Interviewer: The target is a DUF309 domain-containing protein from Roseobacteraceae: MTPPPAWRPPHAYVPGQTPRHADGLFDRFGFDIDDIKGSDRWGLALAFIRDGYFWEAHELLEPIWIALPEESAERRIVQGLIQMANAGLKRRMKRDKAVARLEAIAQDLLAGARGHPGKAILGLNDSEIEALWRSALHRLPQAI

The starting design is an 80-residue minibinder: MDEEEKKRIIKQLYEYLKMKLENELDDPDIDDEKKIEKVKSAMKEFIENYVKRNPDISPKDFTSKLVKKVFKEFVKEYLQ

Folding the sequences together gives this model.
């Protein structure tokens, strides 16, 4: 996997707590539908999940999600990552019911990758998905 | 379009709206009028993309009655 861009937004957007970003801030980070895993937008989105830029990770992933076929394993994984980021954001907003709901949805969507050891989808194997999840879990209630 | 297919599409639209707008619907920095515009825009986007990907589906299969029903139900559940 190509190293992601080092650039980060000036802050993590948390509705009601930090300022909204300017429109189009992420438009320069493209992707190739035939090589998503090698794309700057993809690599940056994964880095944002690890670093706690959850609103921003959703924004990066959304065009990729829209572009993928509805029945594809790839779309299911991207949707799961978006919901993981959404859960992380809702925790920072102290929306505990939303966190629990979104965590359950994300776990279900990502379960397919977890059931296939050694198989990668968009360059992510089960252990890499778990590592991303653990980054988000550090910011989520453990037992609610 | 038969009733079973219609139900499946409505479920997909609802899930699309929830996923896409998750961070906008409870965002205190966005007023309710703007949130409603985002719902309408997202519904339009879904329908356009669905028609492109499903050549046997016509834009007129998404009737005004169907679209308004989904809109009203979604707004009631998530913007009230």
């Amino acid at each position: 996997m190509t190293p992601p861009p080092a650039w980060r937004p000036p802050h993590a957007y948390v509705p009601g707590q930090t300022p909204r970003h300017a429109d189009g801030l992420f438009d320069r980070f493209g992707f190739d539908i035939d090589d998503i895993k090698g794309s700057d937008r993809w690599g940056l989105a994964l880095a944002f999940i690890r670093d706690g830029y959850f609103w921003e990770a959703h924004e990066l992933l959304e065009p990729i999600w829209i572009a993928l076929p509805e029945e594809s394993a790839e779309r299911r994984i991207v949707q799961g990552l978006i919901q993981m980021a959404n859960a992380g954001l809702k925790r920072r907003m102290k929306r505990d019911k939303a966190v629990a709901r979104l965590e359950a949805i994300a776990q279900d969507l990502l379960a397919g990758a977890r059931g296939h050891p050694g198989k990668a989808i968009l360059g992510l194997n089960d252990s890499e998905i778990e590592a991303l999840w653990r980054s988000a879990l550090h910011r989520l209630p453990q037992a609610i | 379009m038969d009733e079973e297919e219609k139900k499946r599409i409505i479920k997909q639209l609802y899930e699309y709206l929830k996923m896409k707008l998750e961070n906008e619907l409870d965002d205190p920095d966005i007023d309710d009028e703007k949130k409603i515009e985002k719902v309408k825009s997202a519904m339009k986007e879904f329908i356009e993309n669905y028609v492109k990907r499903n050549p046997d589906i016509s834009p007129k299969d998404f009737t005004s009655k169907l679209v308004k029903k989904v809109f009203k139900e979604f707004v009631k559940e998530y913007l009230q």

How does it sit?

Designer: Its first helix lies across the target's Trp55, Trp65, Ile82 and Leu89. The following loop meets target Tyr13 and Arg20, and the second helix reaches target Ile66. None of these binders has been made or assayed, so structures and outcomes alike are predictions.

Interviewer: What does Gln12Ser + Asp29Leu do to the binder?

Designer: Gln12 grazes target Glu70, while Asp29 hydrogen-bonds to target Tyr13 and the Gly16 backbone. The design ranks far lower, with no reliable placement on the target. Leucine cannot make those bonds, though either edit could be responsible.

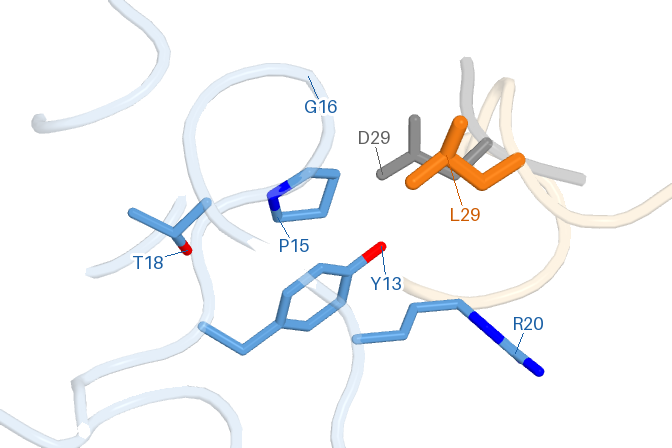
Asp29Leu near target Tyr13, Gly16 and Arg20, with the old side chain gray, the new one orange and target residues blue. Only one of the repeated predictions is pictured each time, with dashes for its possible hydrogen bonds; the text follows the consensus of the predictions, so the two can differ.

Interviewer: And Asn23Leu + Asp27Gln?

Designer: Asn23 sits against target Trp55 and Leu89, hydrogen-bonding to His58 and Asn86; Asp27 bonds to target Tyr13 and Arg20. The pair is expected to help and gives us the working design. Leu23 packs against all four of asparagine's partners, suggesting this pocket suits a hydrophobic group. Gln27 keeps the Tyr13 bond but loses the salt bridge.

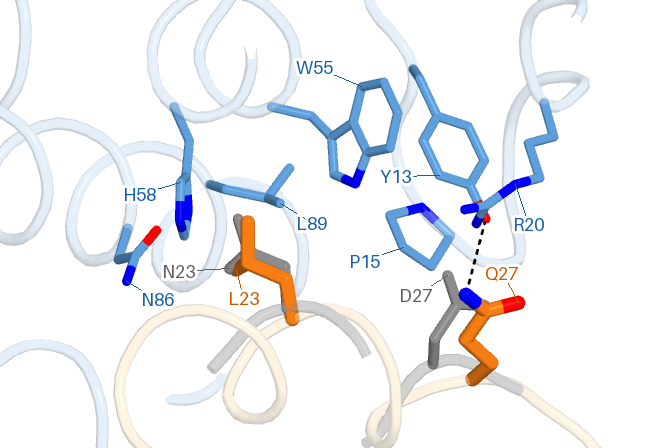
Asn23Leu and Asp27Gln with target Tyr13, Arg20, Trp55, His58, Asn86 and Leu89.

Interviewer: What about Glu22Lys + Leu23Tyr?

Designer: Glu22 forms salt bridges with target Lys90 and Arg101, and Leu23 occupies that pocket. This ranks far below the working design, and no dependable binding position emerges. Lysine probably meets repulsion, and tyrosine may be too bulky.

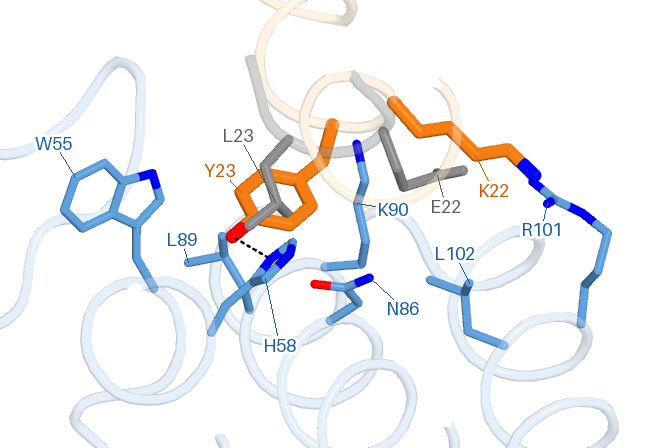
Glu22Lys and Leu23Tyr with target Trp55, Leu89, Lys90 and Arg101.

Interviewer: Asp26Ser + Tyr50Ile?

Designer: Asp26 pairs with target Lys90 and Arg95, and Tyr50 rests on target Ile66. These edits are expected to hurt. Serine manages just a hydrogen bond to Lys90, and isoleucine hardly reaches Ile66, so both charge pairing and packing may suffer.

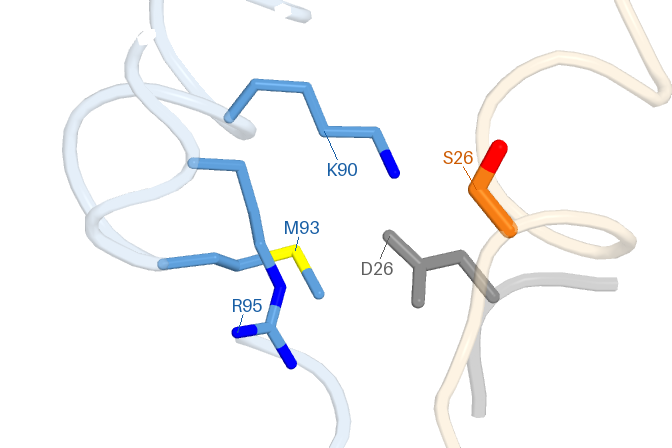
Asp26Ser beside target Lys90, Met93 and Arg95.

Interviewer: How does Tyr16Thr + Glu24Arg fare?

Designer: Tyr16 covers target Glu62, Trp65 and Ile66, hydrogen-bonding to Glu62. Glu24 pairs with target Arg20 but lies near the acidic Glu59. The design ranks lower. Arg24 trades Arg20 for salt bridges to Glu59 and Glu62, while Thr16 touches only Trp65. Losing the ring may outweigh the new charge pairs.

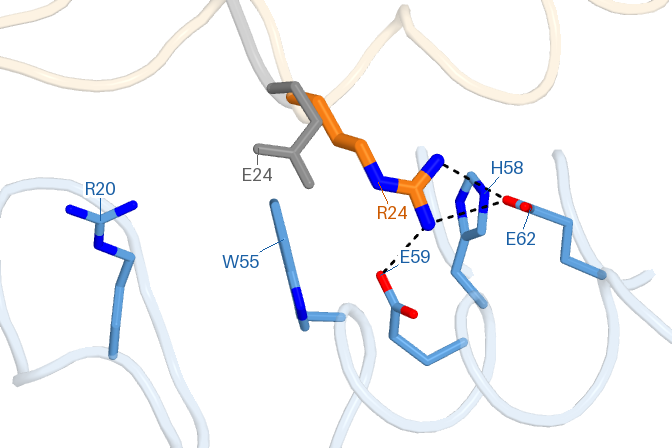
Glu24Arg among target Arg20, Trp55, Glu59 and Glu62.

Interviewer: And Tyr16Phe + Asn49His?

Designer: Tyr16 has those same contacts, and Asn49 touches target Ile66. This one ranks higher and becomes the working design. Phe16 keeps the packing without the hydrogen bond, and His49 reaches target Pro63 as well as Ile66. Two rings plausibly suit this largely nonpolar patch.

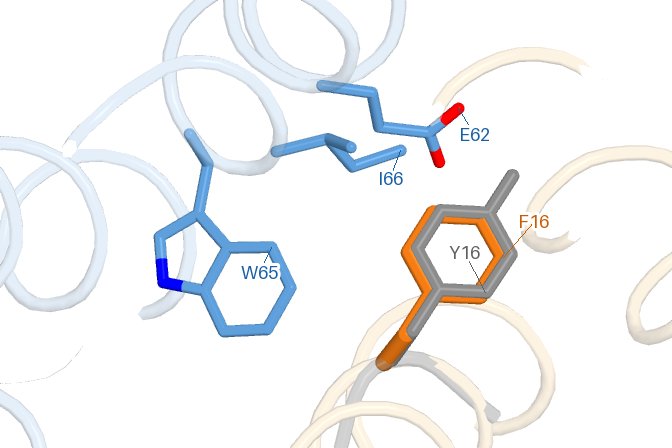
Tyr16Phe against target Glu62, Trp65 and Ile66.

Interviewer: What happens with Glu22Met + Glu24Tyr?

Designer: Glu22 pairs with target Lys90 and Arg101; Glu24 pairs with target Arg20 and leans on Trp55. The edits are expected to hurt badly. Met22 still packs against target Leu102, but Tyr24 only brushes Trp55. The salt bridges at both positions vanish, which is the likely cost.

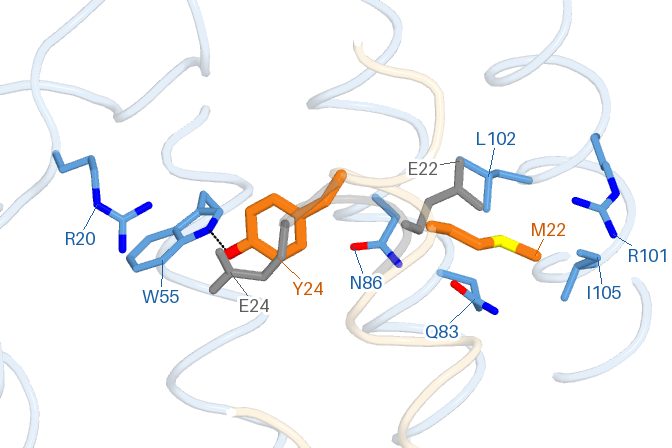
Glu22Met and Glu24Tyr with target Arg20, Trp55, Arg101 and Leu102.

Interviewer: Glu22Gln + Arg53Ile?

Designer: Besides its salt bridges, Glu22 packs against target Lys90 and Leu102. Arg53 lies on target Phe31 and Ala67. The result ranks lower. Gln22 retains only a backbone hydrogen bond to Lys90, and Ile53 only the Ala67 contact. Glutamine has nearly glutamate's shape, so the missing charge is a reasonable suspect.

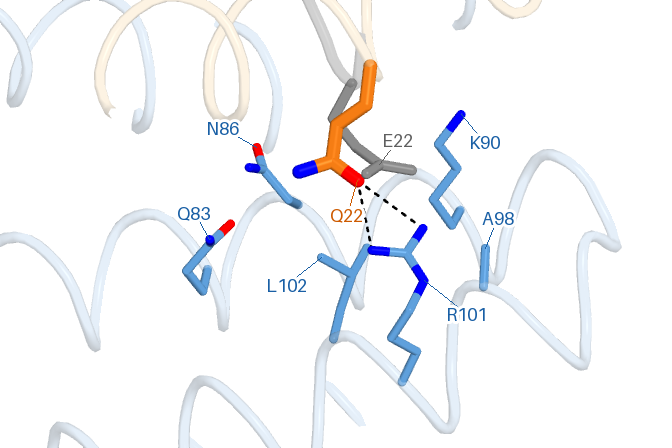
Glu22Gln near target Lys90, Arg101 and Leu102.

Interviewer: What of Phe16Leu + Arg53Glu?

Designer: Phe16 spans target Glu62, Trp65 and Ile66, and Arg53 meets target Phe31 and Ala67. This design ranks much lower. Leu16 keeps the same neighbors, Glu53 makes no lasting contact, and binder Glu22 loses its bridge to target Lys90. Leucine may cover the patch less fully, but the contacts don't settle the cause.

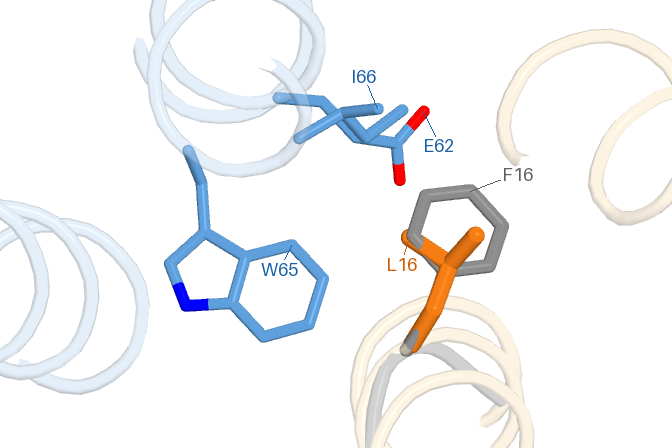
Phe16Leu against target Glu62, Trp65 and Ile66.

Interviewer: And Lys20His + Gln27Glu + Arg53Ala?

Designer: Lys20 bridges target Glu59 and Glu62, Gln27 hydrogen-bonds to target Tyr13, and Arg53 again touches target Phe31 and Ala67. Together the edits are expected to help, so the working design takes all three. His20 packs against Glu62 and hydrogen-bonds to it, Glu27 only skims the target, and Ala53 keeps Ala67. With salt bridges lost, the contacts leave the gain unexplained.

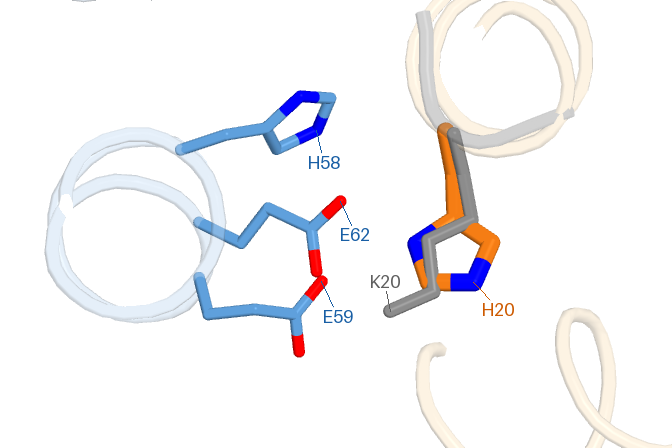
Lys20His beside target His58, Glu59 and Glu62.

Interviewer: How about Glu22Lys + Glu24Asp + Phe46Tyr?

Designer: Glu22 holds target Lys90 and Arg101, Glu24 bonds to target Arg20 and Trp55, and Phe46 sits on target Ile66. The design ranks far lower. Tyr46 keeps its contact, but Lys22 scarcely meets the basic patch and Asp24 has no stable partner. Charge repulsion and a shorter reach probably contribute.

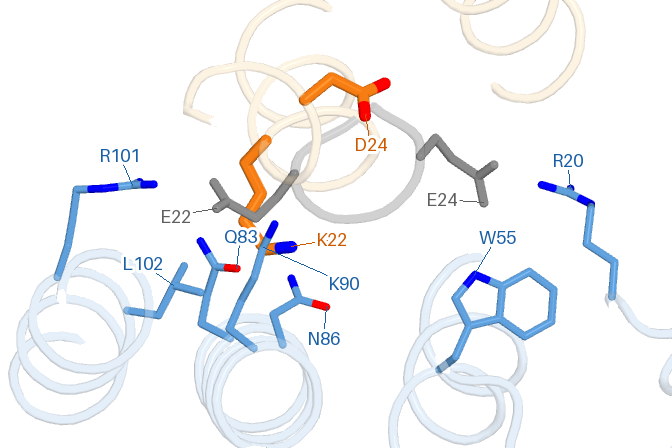
Glu22Lys and Glu24Asp with target Arg20, Trp55, Lys90 and Arg101.

Interviewer: Ile9Val + Glu15Ile + Glu45Lys?

Designer: Ile9 has no regular target contact, Glu15 lies on target Trp65, and Glu45 sits near the like-charged target Glu59 and Glu62. This ranks higher and is the new working design. Lys45 forms salt bridges to both glutamates, plausibly turning repulsion into attraction. Ile15 offers Trp65 a hydrophobic partner, while Val9 stays off the interface.

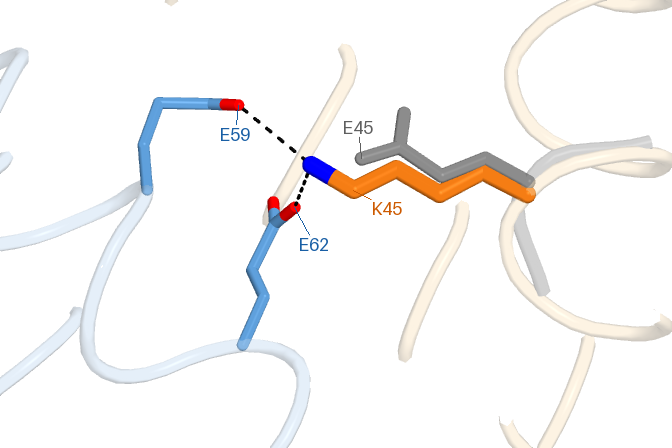
Glu45Lys with target Glu59 and Glu62.

Interviewer: What does Lys38Met + Glu48Lys do?

Designer: Lys38 is close to the similarly charged target Arg20, and Glu48 has no consistent partner. The pair is expected to hurt. Met38 removes that repulsion and Lys48 pairs with target Asp27, but binder Glu22 loses its packing and salt bridge with target Lys90. That indirect loss may outweigh the local gains.

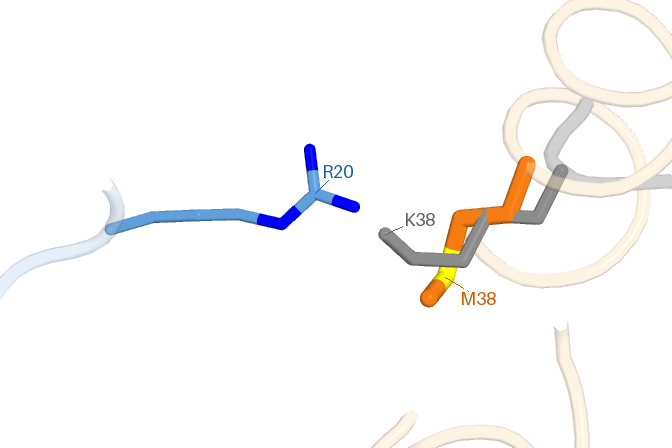
Lys38Met near target Arg20.

Interviewer: And Ile15Val + Phe16Tyr + Asp26Ile?

Designer: Ile15 and Phe16 both touch target Trp65, and Asp26 bridges target Lys90 and Arg95. The design ranks far lower. Val15 and Tyr16 keep their packing partners, and tyrosine regains the bond to target Glu62. Ile26 packs against target Pro15 and Met93 but forfeits both salt bridges, a likely penalty.

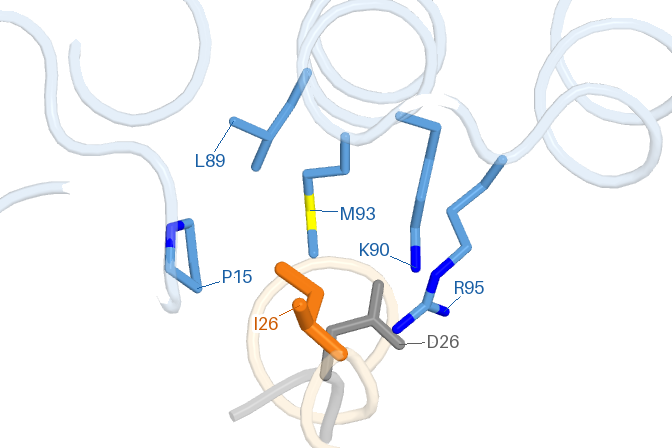
Asp26Ile among target Pro15, Lys90, Met93 and Arg95.

Interviewer: What about Arg8Ile + Gln12Tyr + Glu24Asp?

Designer: Arg8 grazes target Glu70, Gln12 touches it and hydrogen-bonds to target Arg75, and Glu24 bonds to target Arg20 and Trp55. These are expected to hurt considerably. Ile8 and Tyr12 keep similar contacts, but Asp24 loses Arg20. The binder also shifts, parting its Glu22 from target Lys90, which may explain the drop.

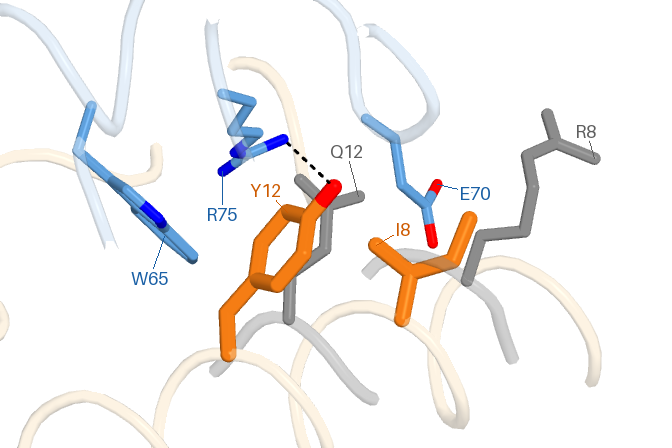
Arg8Ile and Gln12Tyr near target Trp65, Glu70 and Arg75.

Interviewer: And Ile15Glu + His20Lys + Ala53Asn?

Designer: Ile15 rests on target Trp65, His20 on target Glu62, and Ala53 on target Ala67. This ranks lower, so the working design stands. All three keep those partners, and Lys20 restores salt bridges to target Glu59 and Glu62. Glutamate may suit the Trp65 ring less well, but the contacts give no clear answer.

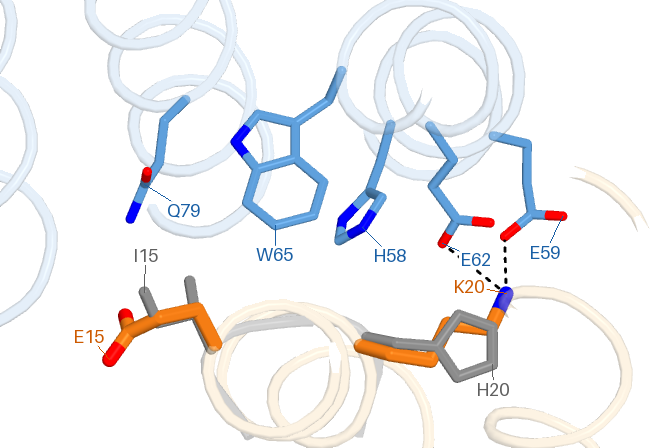
Ile15Glu and His20Lys with target Glu59, Glu62 and Trp65.

Interviewer: Which design is best overall?

Designer: It carries Ile9Val + Glu15Ile + Tyr16Phe + Lys20His + Asn23Leu + Asp27Glu + Glu45Lys + Asn49His + Arg53Ala and ranks far above the start, with a confidently predicted interface: MDEEEKKRVIKQLYIFLKMHLELELDEPDIDDEKKIEKVKSAMKKFIEHYVKANPDISPKDFTSKLVKKVFKEFVKEYLQ

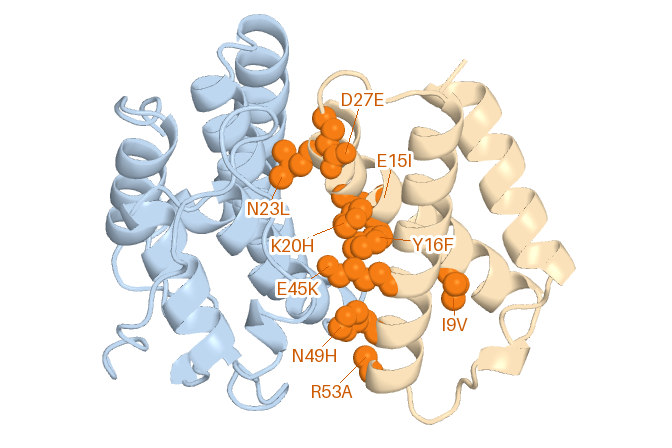
The final complex, with the target pale blue, the binder pale orange and side chains that differ from the start as orange spheres.

Interviewer: So what does this target want?

Designer: The edits came in groups, so individual preferences are inferred. The predictions favor a hydrophobic center: binder Ile15, Phe16 and Met19 around target Trp65, Leu23 between target Trp55 and Leu89, and rings at binder positions 46, 49 and 50 over target Ile66.

Around that center, they favor matched charges: binder Glu22 and Asp26 facing target Lys90, Arg95 and Arg101, Glu24 reaching target Arg20, and Lys45, alongside His20, facing the target's Glu59 and Glu62 patch.

They disfavor removing the acids at binder positions 22 and 26, shortening Glu24, losing the ring at 16, or putting tyrosine at 23. A new salt bridge is not enough when established contacts slip elsewhere.